The target is an HTH hxlR-type domain-containing protein from Methanobacteriaceae, and the sequence here may be just one domain of it. The site is mostly helical, with neighboring loops, and mixes hydrophobic side chains with polar and charged ones.

Target sequence: MVEKFIIKQCPIELTMKLINKKWVIQLIRDMFFGASRFNEFKENKPNLSNKVLSNCLKEMEHNNLIKKIVDEEDSTNIEYKLTEKGLALNKILYELAMFSLNMDVDNEYYSKEDKIQIEKIFRNQLMK

Starting binder, a nanobody (VHH): QVQLQESGGGLVQPGGSLRLSCAASGFTLRKNFMYWVRQAPEKGLEWVSVILPRGGDTYYADSVKGRFTVSRDNAKNTLYLQMNSLKPEDAAQYYCAKEDLLSSSRENNVRGQGTQVTVSS

Predicted starting complex, target first:
Amino acid sequence: MVEKFIIKQCPIELTMKLINKKWVIQLIRDMFFGASRFNEFKENKPNLSNKVLSNCLKEMEHNNLIKKIVDEEDSTNIEYKLTEKGLALNKILYELAMFSLNMDVDNEYYSKEDKIQIEKIFRNQLMK
Amino acid sequence: QVQLQESGGGLVQPGGSLRLSCAASGFTLRKNFMYWVRQAPEKGLEWVSVILPRGGDTYYADSVKGRFTVSRDNAKNTLYLQMNSLKPEDAAQYYCAKEDLLSSSRENNVRGQGTQVTVSS
């Protein structure tokens, strides 16, 4: 009797379904750095429209990467927080940063001292 | 217009203390990565410390850790650097800077004119 096989997918491809969309990784990064409000996510992102941001946050919530928290006493007080699943992306973000910082030897954006400070910041914000 | 103005430099003996201030205008200090950097004669810019947006986590260069403290007063929109146990090698022009580590653009990076710290033996 032959066991019924299950079609498998590469675990990386499963992760890519969640994060391979514009802004998702940047928004999760911003949440690790303390952003939680709609207007905070737009800071220093001139190409991020309100419509695109709203759709992105809705999709991230649907995928259980974030949760929307509304203050019971003030319905206009809305925050977005990482879920346990969203928090688990921390090592991926760290390695994305370390690749550009250290492994791209032609990187002209960072001095040696910049690399030291930036690595400290990212380690403590992401790898706590 | 975005501006940063440092003050509080001066002459101090080794082991002494100084507190630098950086008044910010044209932007909200709490929303930005705020840096202290320094430049000694015939040397490049050296990173000293940073305070992160919102939550206010702080980081220091190894050469100043334990002796210097960065802080901010969000109501006054002012950044501070408390410098204790000063050494001759701390003598430099000190600058505060607004640099956005998380932005894809560096157009909004700003540095003040600096304030001189002199440590004489």
């Amino acid at each position: 009797m032959v066991e019924k096989f299950i079609i498998k997918q590469c675990p990386i491809e499963l992760t890519m379904k969640l994060i391979n969309k514009k802004w998702v990784i940047q928004l999760i990064r911003d949440m690790f750095f303390g952003a939680s409000r709609f207007n905070e996510f737009k800071e220093n992102k001139p190409n991020l429209s309100n419509k695109v941001l709203s759709n992105c946050l809705k999709e991230m919530e649907h995928n259980n990467l974030i949760k929307k928290i509304v203050d019971e006493e003030d319905s206009t007080n809305i925050e977005y927080k990482l879920t346990e699943k969203g928090l688990a992306l921390n090592k991926i973000l760290y390695e994305l940063a370390m690749f550009s910082l250290n492994m791209d030897v032609d990187n002209e954006y960072y001095s040696k001292e910049d690399k030291i400070q930036i690595e400290k910041i990212f380690r403590n914000q992401l790898m706590k | 217009q975005v501006q940063l103005q440092e003050s509080g430099g001066g002459l101090v003996q080794p082991g002494g203390s100084l507190r630098l201030s950086c008044a910010a205008s044209g932007f909200t200090l709490r929303k930005n990565f705020m840096y202290w950097v320094r430049q000694a004669p015939e040397k490049g810019l050296e990173w000293v410390s940073v305070i992160l947006p919102r939550g206010g986590d702080t980081y220091y260069a190894d050469s100043v850790k334990g002796r210097f403290t960065v802080s901010r007063d969000n109501a006054k929109n002012t950044l501070y650097l408390q410098m204790n146990s000063l050494k001759p090698e701390d003598a430099a022009q000190y600058y505060c800077a607004k640099e956005d580590l998380l932005s894809s653009s560096r157009e909004n990076n700003v540095r003040g004119q600096g304030t001189q710290v002199t440590v004489s033996s």

Numbering runs sequentially along each chain rather than following an antibody scheme. The site includes a hydrophobic group, target F33, I118, I121 and F122, and a polar group, target E40, E43 and N44. Each round makes one or two swaps in the template, the best design so far. All structures and changes in binding come from prediction, not measurement.

## Round 1: Positions 54 and 108

Q: What happens with R54->N in the binder's CDR2 and N108->D in its CDR3?

A: Predicted binding is weaker, so the template stays. Binder R54 lies against target A35 and E40 and forms a salt bridge with E43, while binder N108 has no stable contact. The variant cannot be placed reliably. Shifting toward negative charge may suit this acidic patch poorly, but neither swap can be blamed alone.

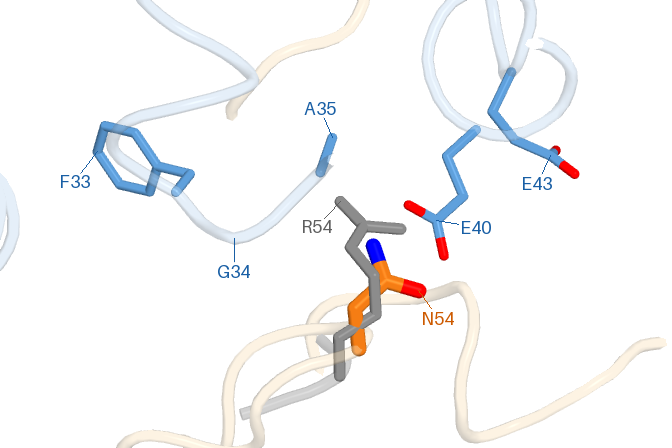
R54->N near target A35, E40 and E43, with the old side chain gray, the new one orange and target residues blue. Only one of the repeated predictions is pictured each time, with dashes for its possible hydrogen bonds; the description keeps to bonds found in a majority of the models.

## Round 2: Position 54

Q: What about R54->K, which keeps the positive charge?

A: It is predicted to be tolerated, with no gain, and is not kept. Lysine makes its salt bridge with target E40 instead of E43, and hydrogen-bonds to S36 and the G34 backbone. One set of polar contacts apparently substitutes for another.

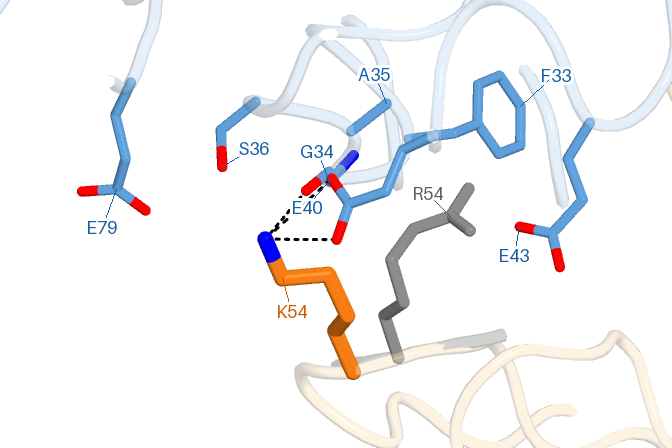
R54->K with target G34, S36, E40 and E43.

## Round 3: Position 52

Q: How does CDR2 respond to L52->D?

A: The swap is predicted to be severely damaging and is dropped. Binder L52 nestles against target F33, I121 and Q125, whereas the variant has no dependable binding pose. Aspartate probably removes hydrophobic packing while putting a charge where water cannot easily reach it.

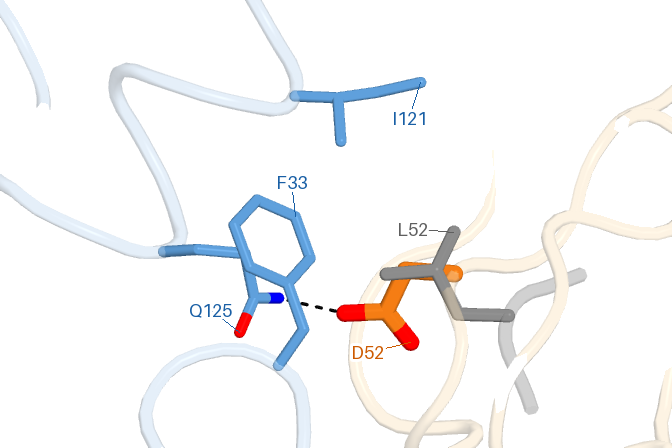
L52->D with target F33, I121 and Q125.

## Round 4: Position 102

Q: What does L102->N do in CDR3?

A: It is expected to reduce affinity greatly, so leucine stays. Binder L102 rests on target R29 and F33, and its backbone hydrogen-bonds to R29. The variant's placement is uncertain. Asparagine is similar in size but polar, which suggests that this position needs a nonpolar surface.

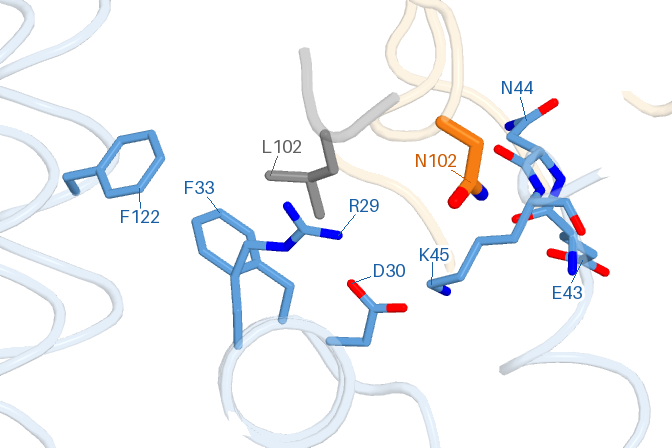
L102->N, overlaid on the earlier design's pose, near target R29, F33 and F122.

## Round 5: Position 106

Q: What follows from reversing a CDR3 charge with R106->E?

A: The reversal is predicted to destabilize the complex and is discarded. Binder R106 only grazes target Y109 and Y110, and no reliable pose emerges with glutamate. Such faint contacts do not explain the loss.

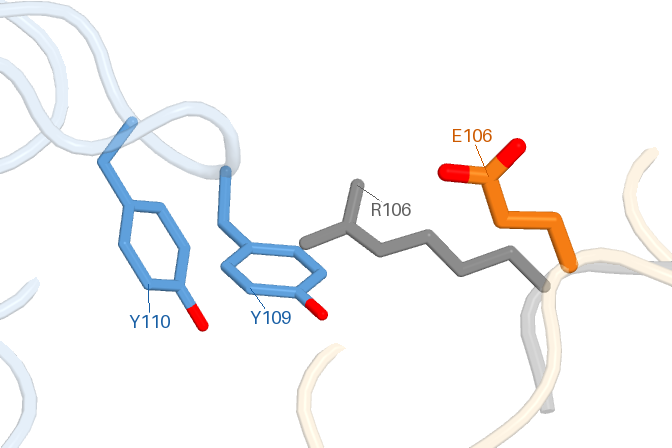
R106->E with target Y109 and Y110.

## Round 6: Position 100

Q: How does D100->Y fare in CDR3?

A: It is expected to hurt, and the template stands. Binder D100 hydrogen-bonds to target N44, while the variant's contacts cannot be assigned with confidence. A bulky ring may fit badly where a short polar side chain sits.

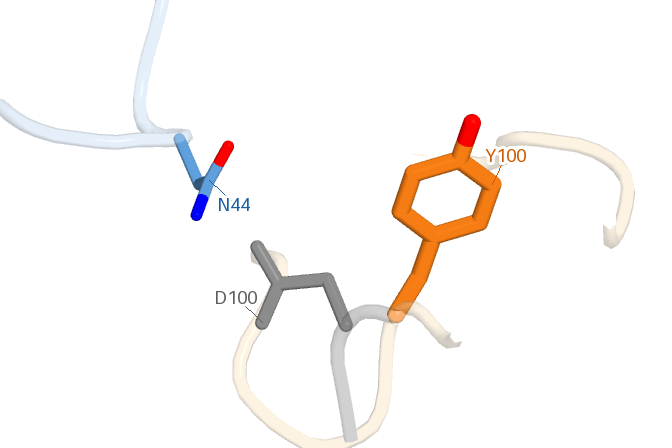
D100->Y with target N44.

## Round 7: Position 54

Q: What if CDR2 takes a hydrophobic side chain, through R54->I?

A: Predicted binding is stronger, and this becomes the template. Isoleucine gives up the salt bridge to target E43 and settles against G34 and E40. Elsewhere, binder R30 gains a salt bridge with target E40, and binder N32 gains hydrogen bonds to target E43 and N44, although binder D62 loses its salt bridge to target K120. A nonpolar residue here may cover the target loop while leaving the acidic side chains to CDR1.

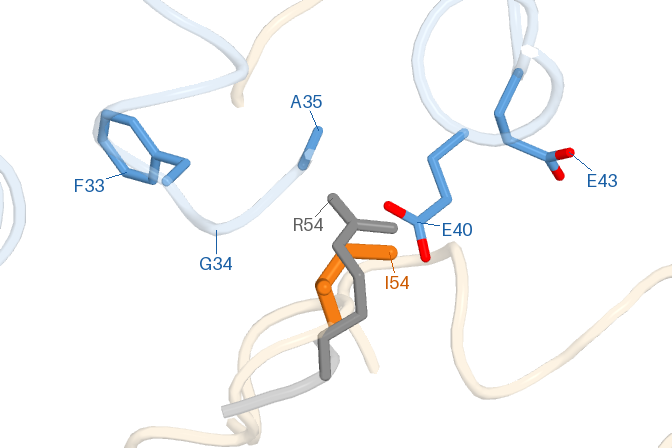
R54->I with target G34, A35, E40 and E43.

## Round 8: Position 55

Q: What comes of adding a side chain in CDR2 with G55->T?

A: Predicted binding is essentially unchanged, so the template keeps glycine. Binder G55 has no lasting contact, and threonine merely brushes target F33 and G34, probably too lightly to matter. Binder E46 also comes near the similarly charged target E113.

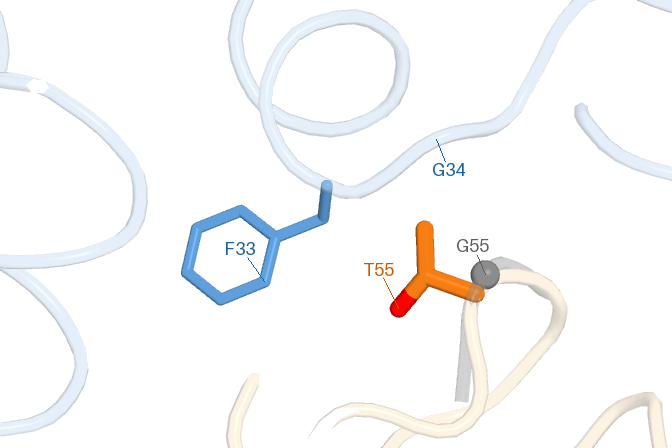
G55->T with target F33 and G34.

## Round 9: Positions 55 and 102

Q: And if G55->T comes together with L102->F in CDR3?

A: The pair is predicted to be advantageous, and both swaps enter the template. In the outgoing template, binder L102 touches target R29, F33 and F122. Phenylalanine lies against R29 and F33 without the backbone hydrogen bond to R29, and binder D100 loses its hydrogen bond to target N44. Binder T55 again skims target F33 and G34.

Since G55->T alone is neutral, L102->F is the likely source of the gain. Its flat ring may suit the neighboring arginine and aromatic side chains.

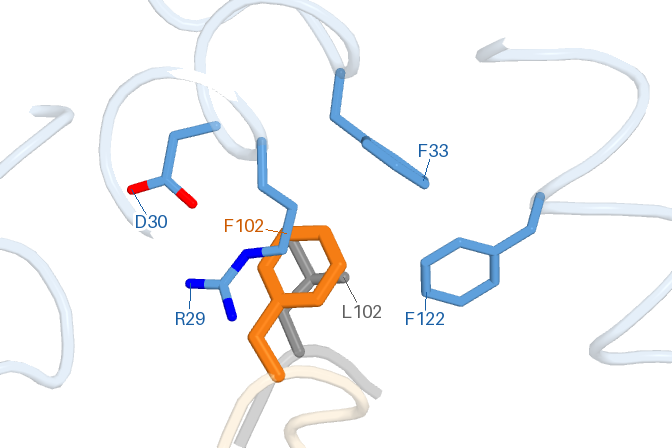
L102->F with target R29, F33 and F122.

## Round 10: Positions 54 and 55

Q: What do two larger CDR2 residues, from I54->F and T55->R, bring?

A: They are predicted to be tolerated, but no better, and are not adopted. Binder F54 adds target A35 to the contacts with G34 and E40. Binder R55 replaces threonine's light touch with hydrogen bonds to target Q125 and the F32 backbone, but approaches the positive K128. New contacts and repulsion may cancel.

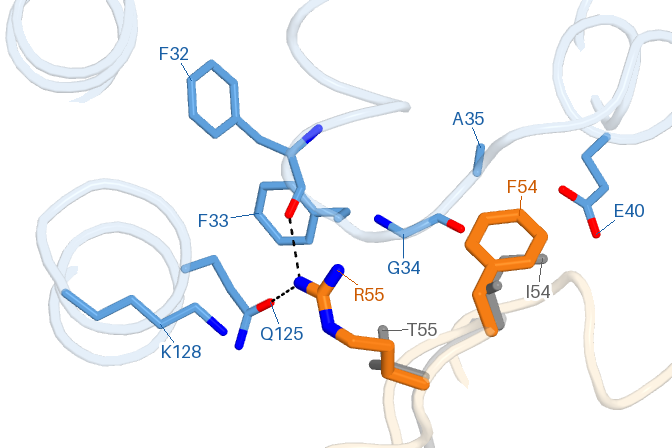
I54->F and T55->R with target F32, G34, A35, E40, Q125 and K128.

## Round 11: Position 57

Q: Does removing a CDR2 charge with D57->N matter?

A: Expected affinity stays about level, and the template is unchanged. Both side chains hydrogen-bond to target Q125, so the charge seems dispensable. Binder E46 again approaches target E113.

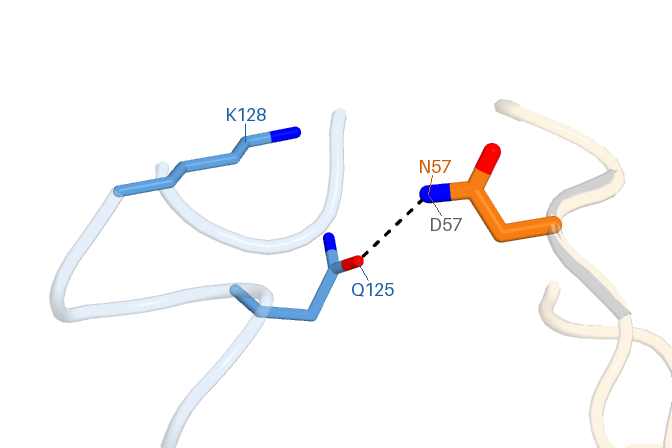
D57->N with target Q125 and K128.

## Round 12: Position 54

Q: What is the effect of I54->N in CDR2?

A: It is expected to reduce affinity, so isoleucine stays. Packing against target G34 and E40 gives way to glancing contact with G34, A35 and E40. Binder N32 loses its hydrogen bond to target E43, though binder D62 regains its salt bridge with target K120. This supports the inference that position 54 benefits from hydrophobic packing.

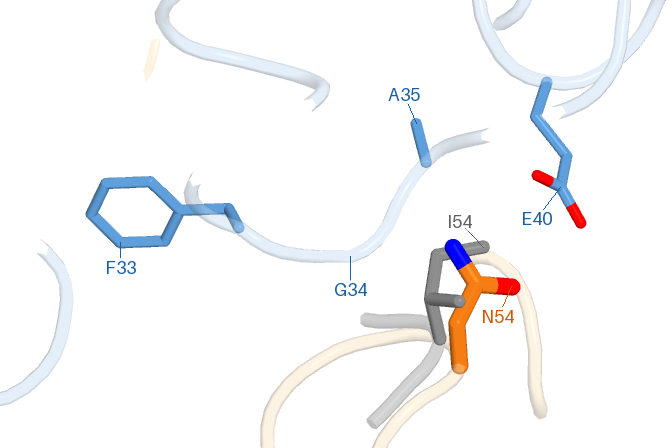
I54->N with target G34, A35 and E40.

## Round 13: Positions 30 and 53

Q: How do R30->H in CDR1 and P53->L in CDR2 fare together?

A: Predicted binding is far weaker, and both are dropped. Binder R30 has a salt bridge with target E40, and binder P53 scarcely reaches target F33. The variant has no trustworthy pose. Losing the charge pair or proline's restraint on the loop could be responsible, but the two cannot be separated.

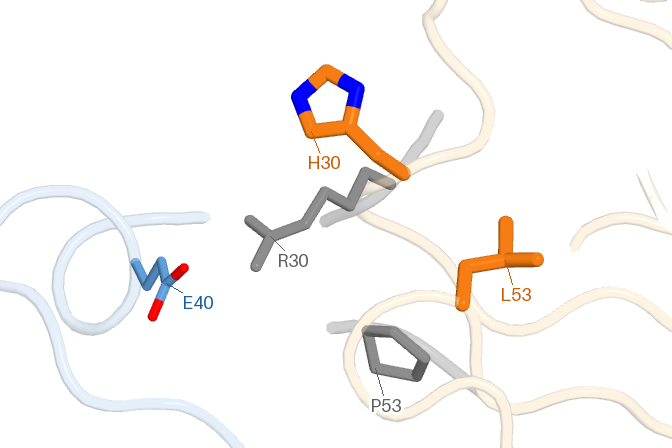
R30->H and P53->L with target E40.

## Round 14: Position 57

Q: What does an aromatic ring do in CDR2, with D57->Y?

A: The swap is predicted to be neutral and is not carried forward. Tyrosine leans against target Q125 where aspartate makes a hydrogen bond, suggesting that this bond is replaceable too.

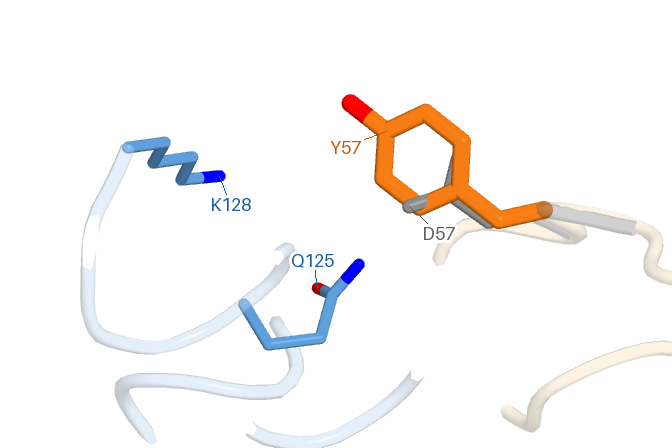
D57->Y with target Q125 and K128.

## Round 15: Position 100

Q: What about D100->E, which lengthens a CDR3 side chain by one carbon?

A: It is predicted to destabilize the complex greatly, so aspartate remains. In this template binder D100 only just meets target N44, whereas glutamate presses against it. That contact does not explain so large a loss, although tyrosine and glutamate together suggest that larger residues fit poorly here.

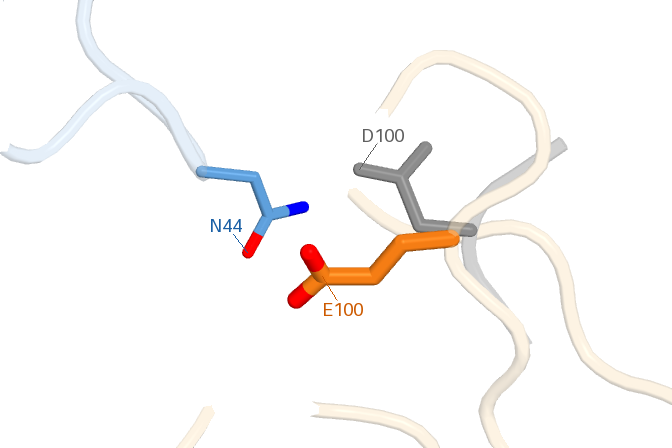
D100->E with target N44.

## Round 16: Positions 31 and 57

Q: What results from K31->L in CDR1 with D57->S in CDR2?

A: Together they are expected to enhance affinity, and both join the template. Binder L31 lies against target E43, as lysine does in the outgoing template. Binder S57 has only faint contact with target Q125 in place of a hydrogen bond. These contacts offer no clear reason for the gain, and neither swap is tested alone.

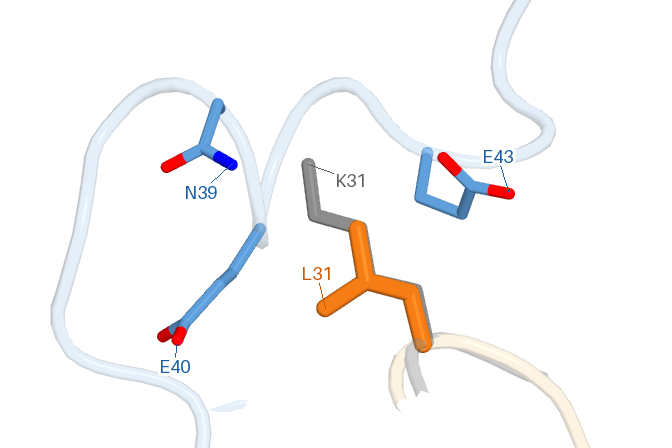
K31->L with target N39, E40 and E43.

## Round 17: Position 31

Q: Does changing to an isomer, with L31->I in CDR1, make a difference?

A: The swap is predicted to be damaging, so leucine is retained. Isoleucine touches target E40 as well as E43, so added contact is no guarantee of improvement. Its branching next to the backbone may suit this loop less well.

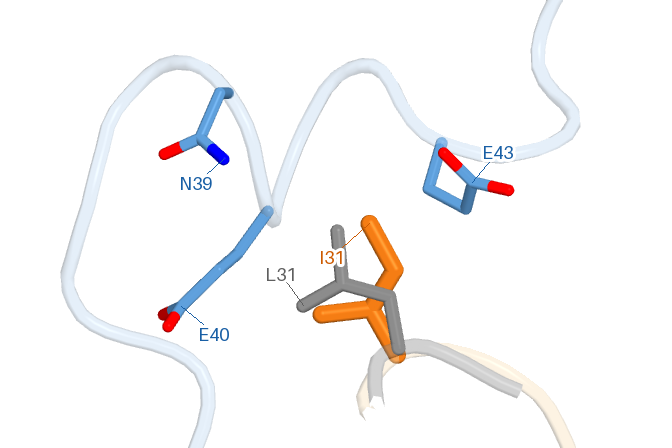
L31->I with target N39, E40 and E43.

## Round 18: Positions 30 and 101

Q: What happens with R30->N in CDR1 and L101->F in CDR3?

A: The combination is expected to hurt and is set aside. Binder N30 loses the salt bridge to target E40 and finds no steady partner. Binder F101 contacts target I118 and F122 as leucine does, and the backbone of binder Y60 gains a hydrogen bond to target Q117. The missing salt bridge is a plausible cause, but the larger ring could contribute.

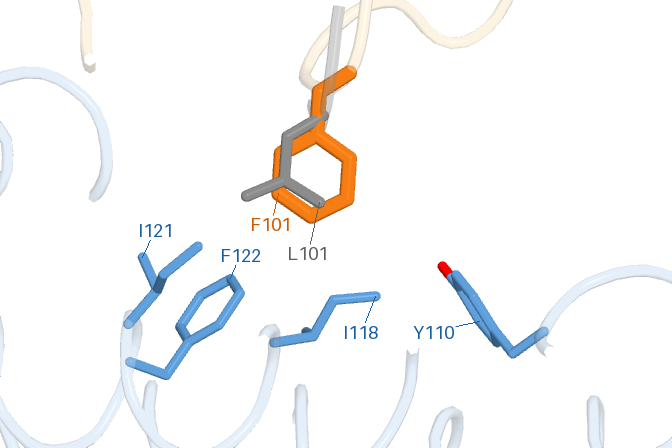
L101->F with target Y110, I118, I121 and F122.

## The resulting design

The best design carries K31->L, R54->I, G55->T, D57->S and L102->F. Its predicted binding is far stronger than that of the starting nanobody, and its interface is modelled with moderate confidence.

Final sequence: QVQLQESGGGLVQPGGSLRLSCAASGFTLRLNFMYWVRQAPEKGLEWVSVILPITGSTYYADSVKGRFTVSRDNAKNTLYLQMNSLKPEDAAQYYCAKEDLFSSSRENNVRGQGTQVTVSS

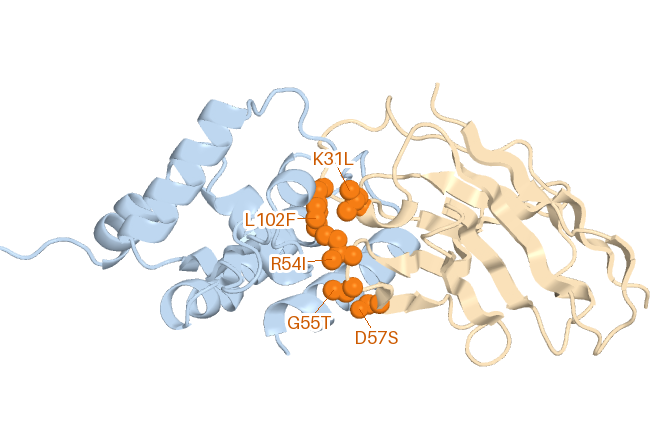
The final complex, with the target pale blue, the binder pale orange and side chains that differ from the start as orange spheres.

## What this target wants

The predictions favor hydrophobic cover for the target's hydrophobic residues. Binder L52 meets target F33 and I121, binder L101 meets target I118 and F122, and an aromatic residue at binder 102 meets target R29 and F33. Binder F33, W47 and Y59 also line the interface, though no round tests them.

At the polar patch, the predictions favor a nonpolar side chain such as isoleucine at binder 54, leucine over isoleucine at 31, and the short aspartate at 100. Binder R30 and N32 supply polar partners for target E40, E43 and N44. Binder positions 55 and 57 appear permissive.

They disfavor aspartate at binder 52, asparagine at 54 or 102, larger residues at 100 and charge reversal at 106. Replacing R30 also looks risky, although that evidence comes only from paired swaps.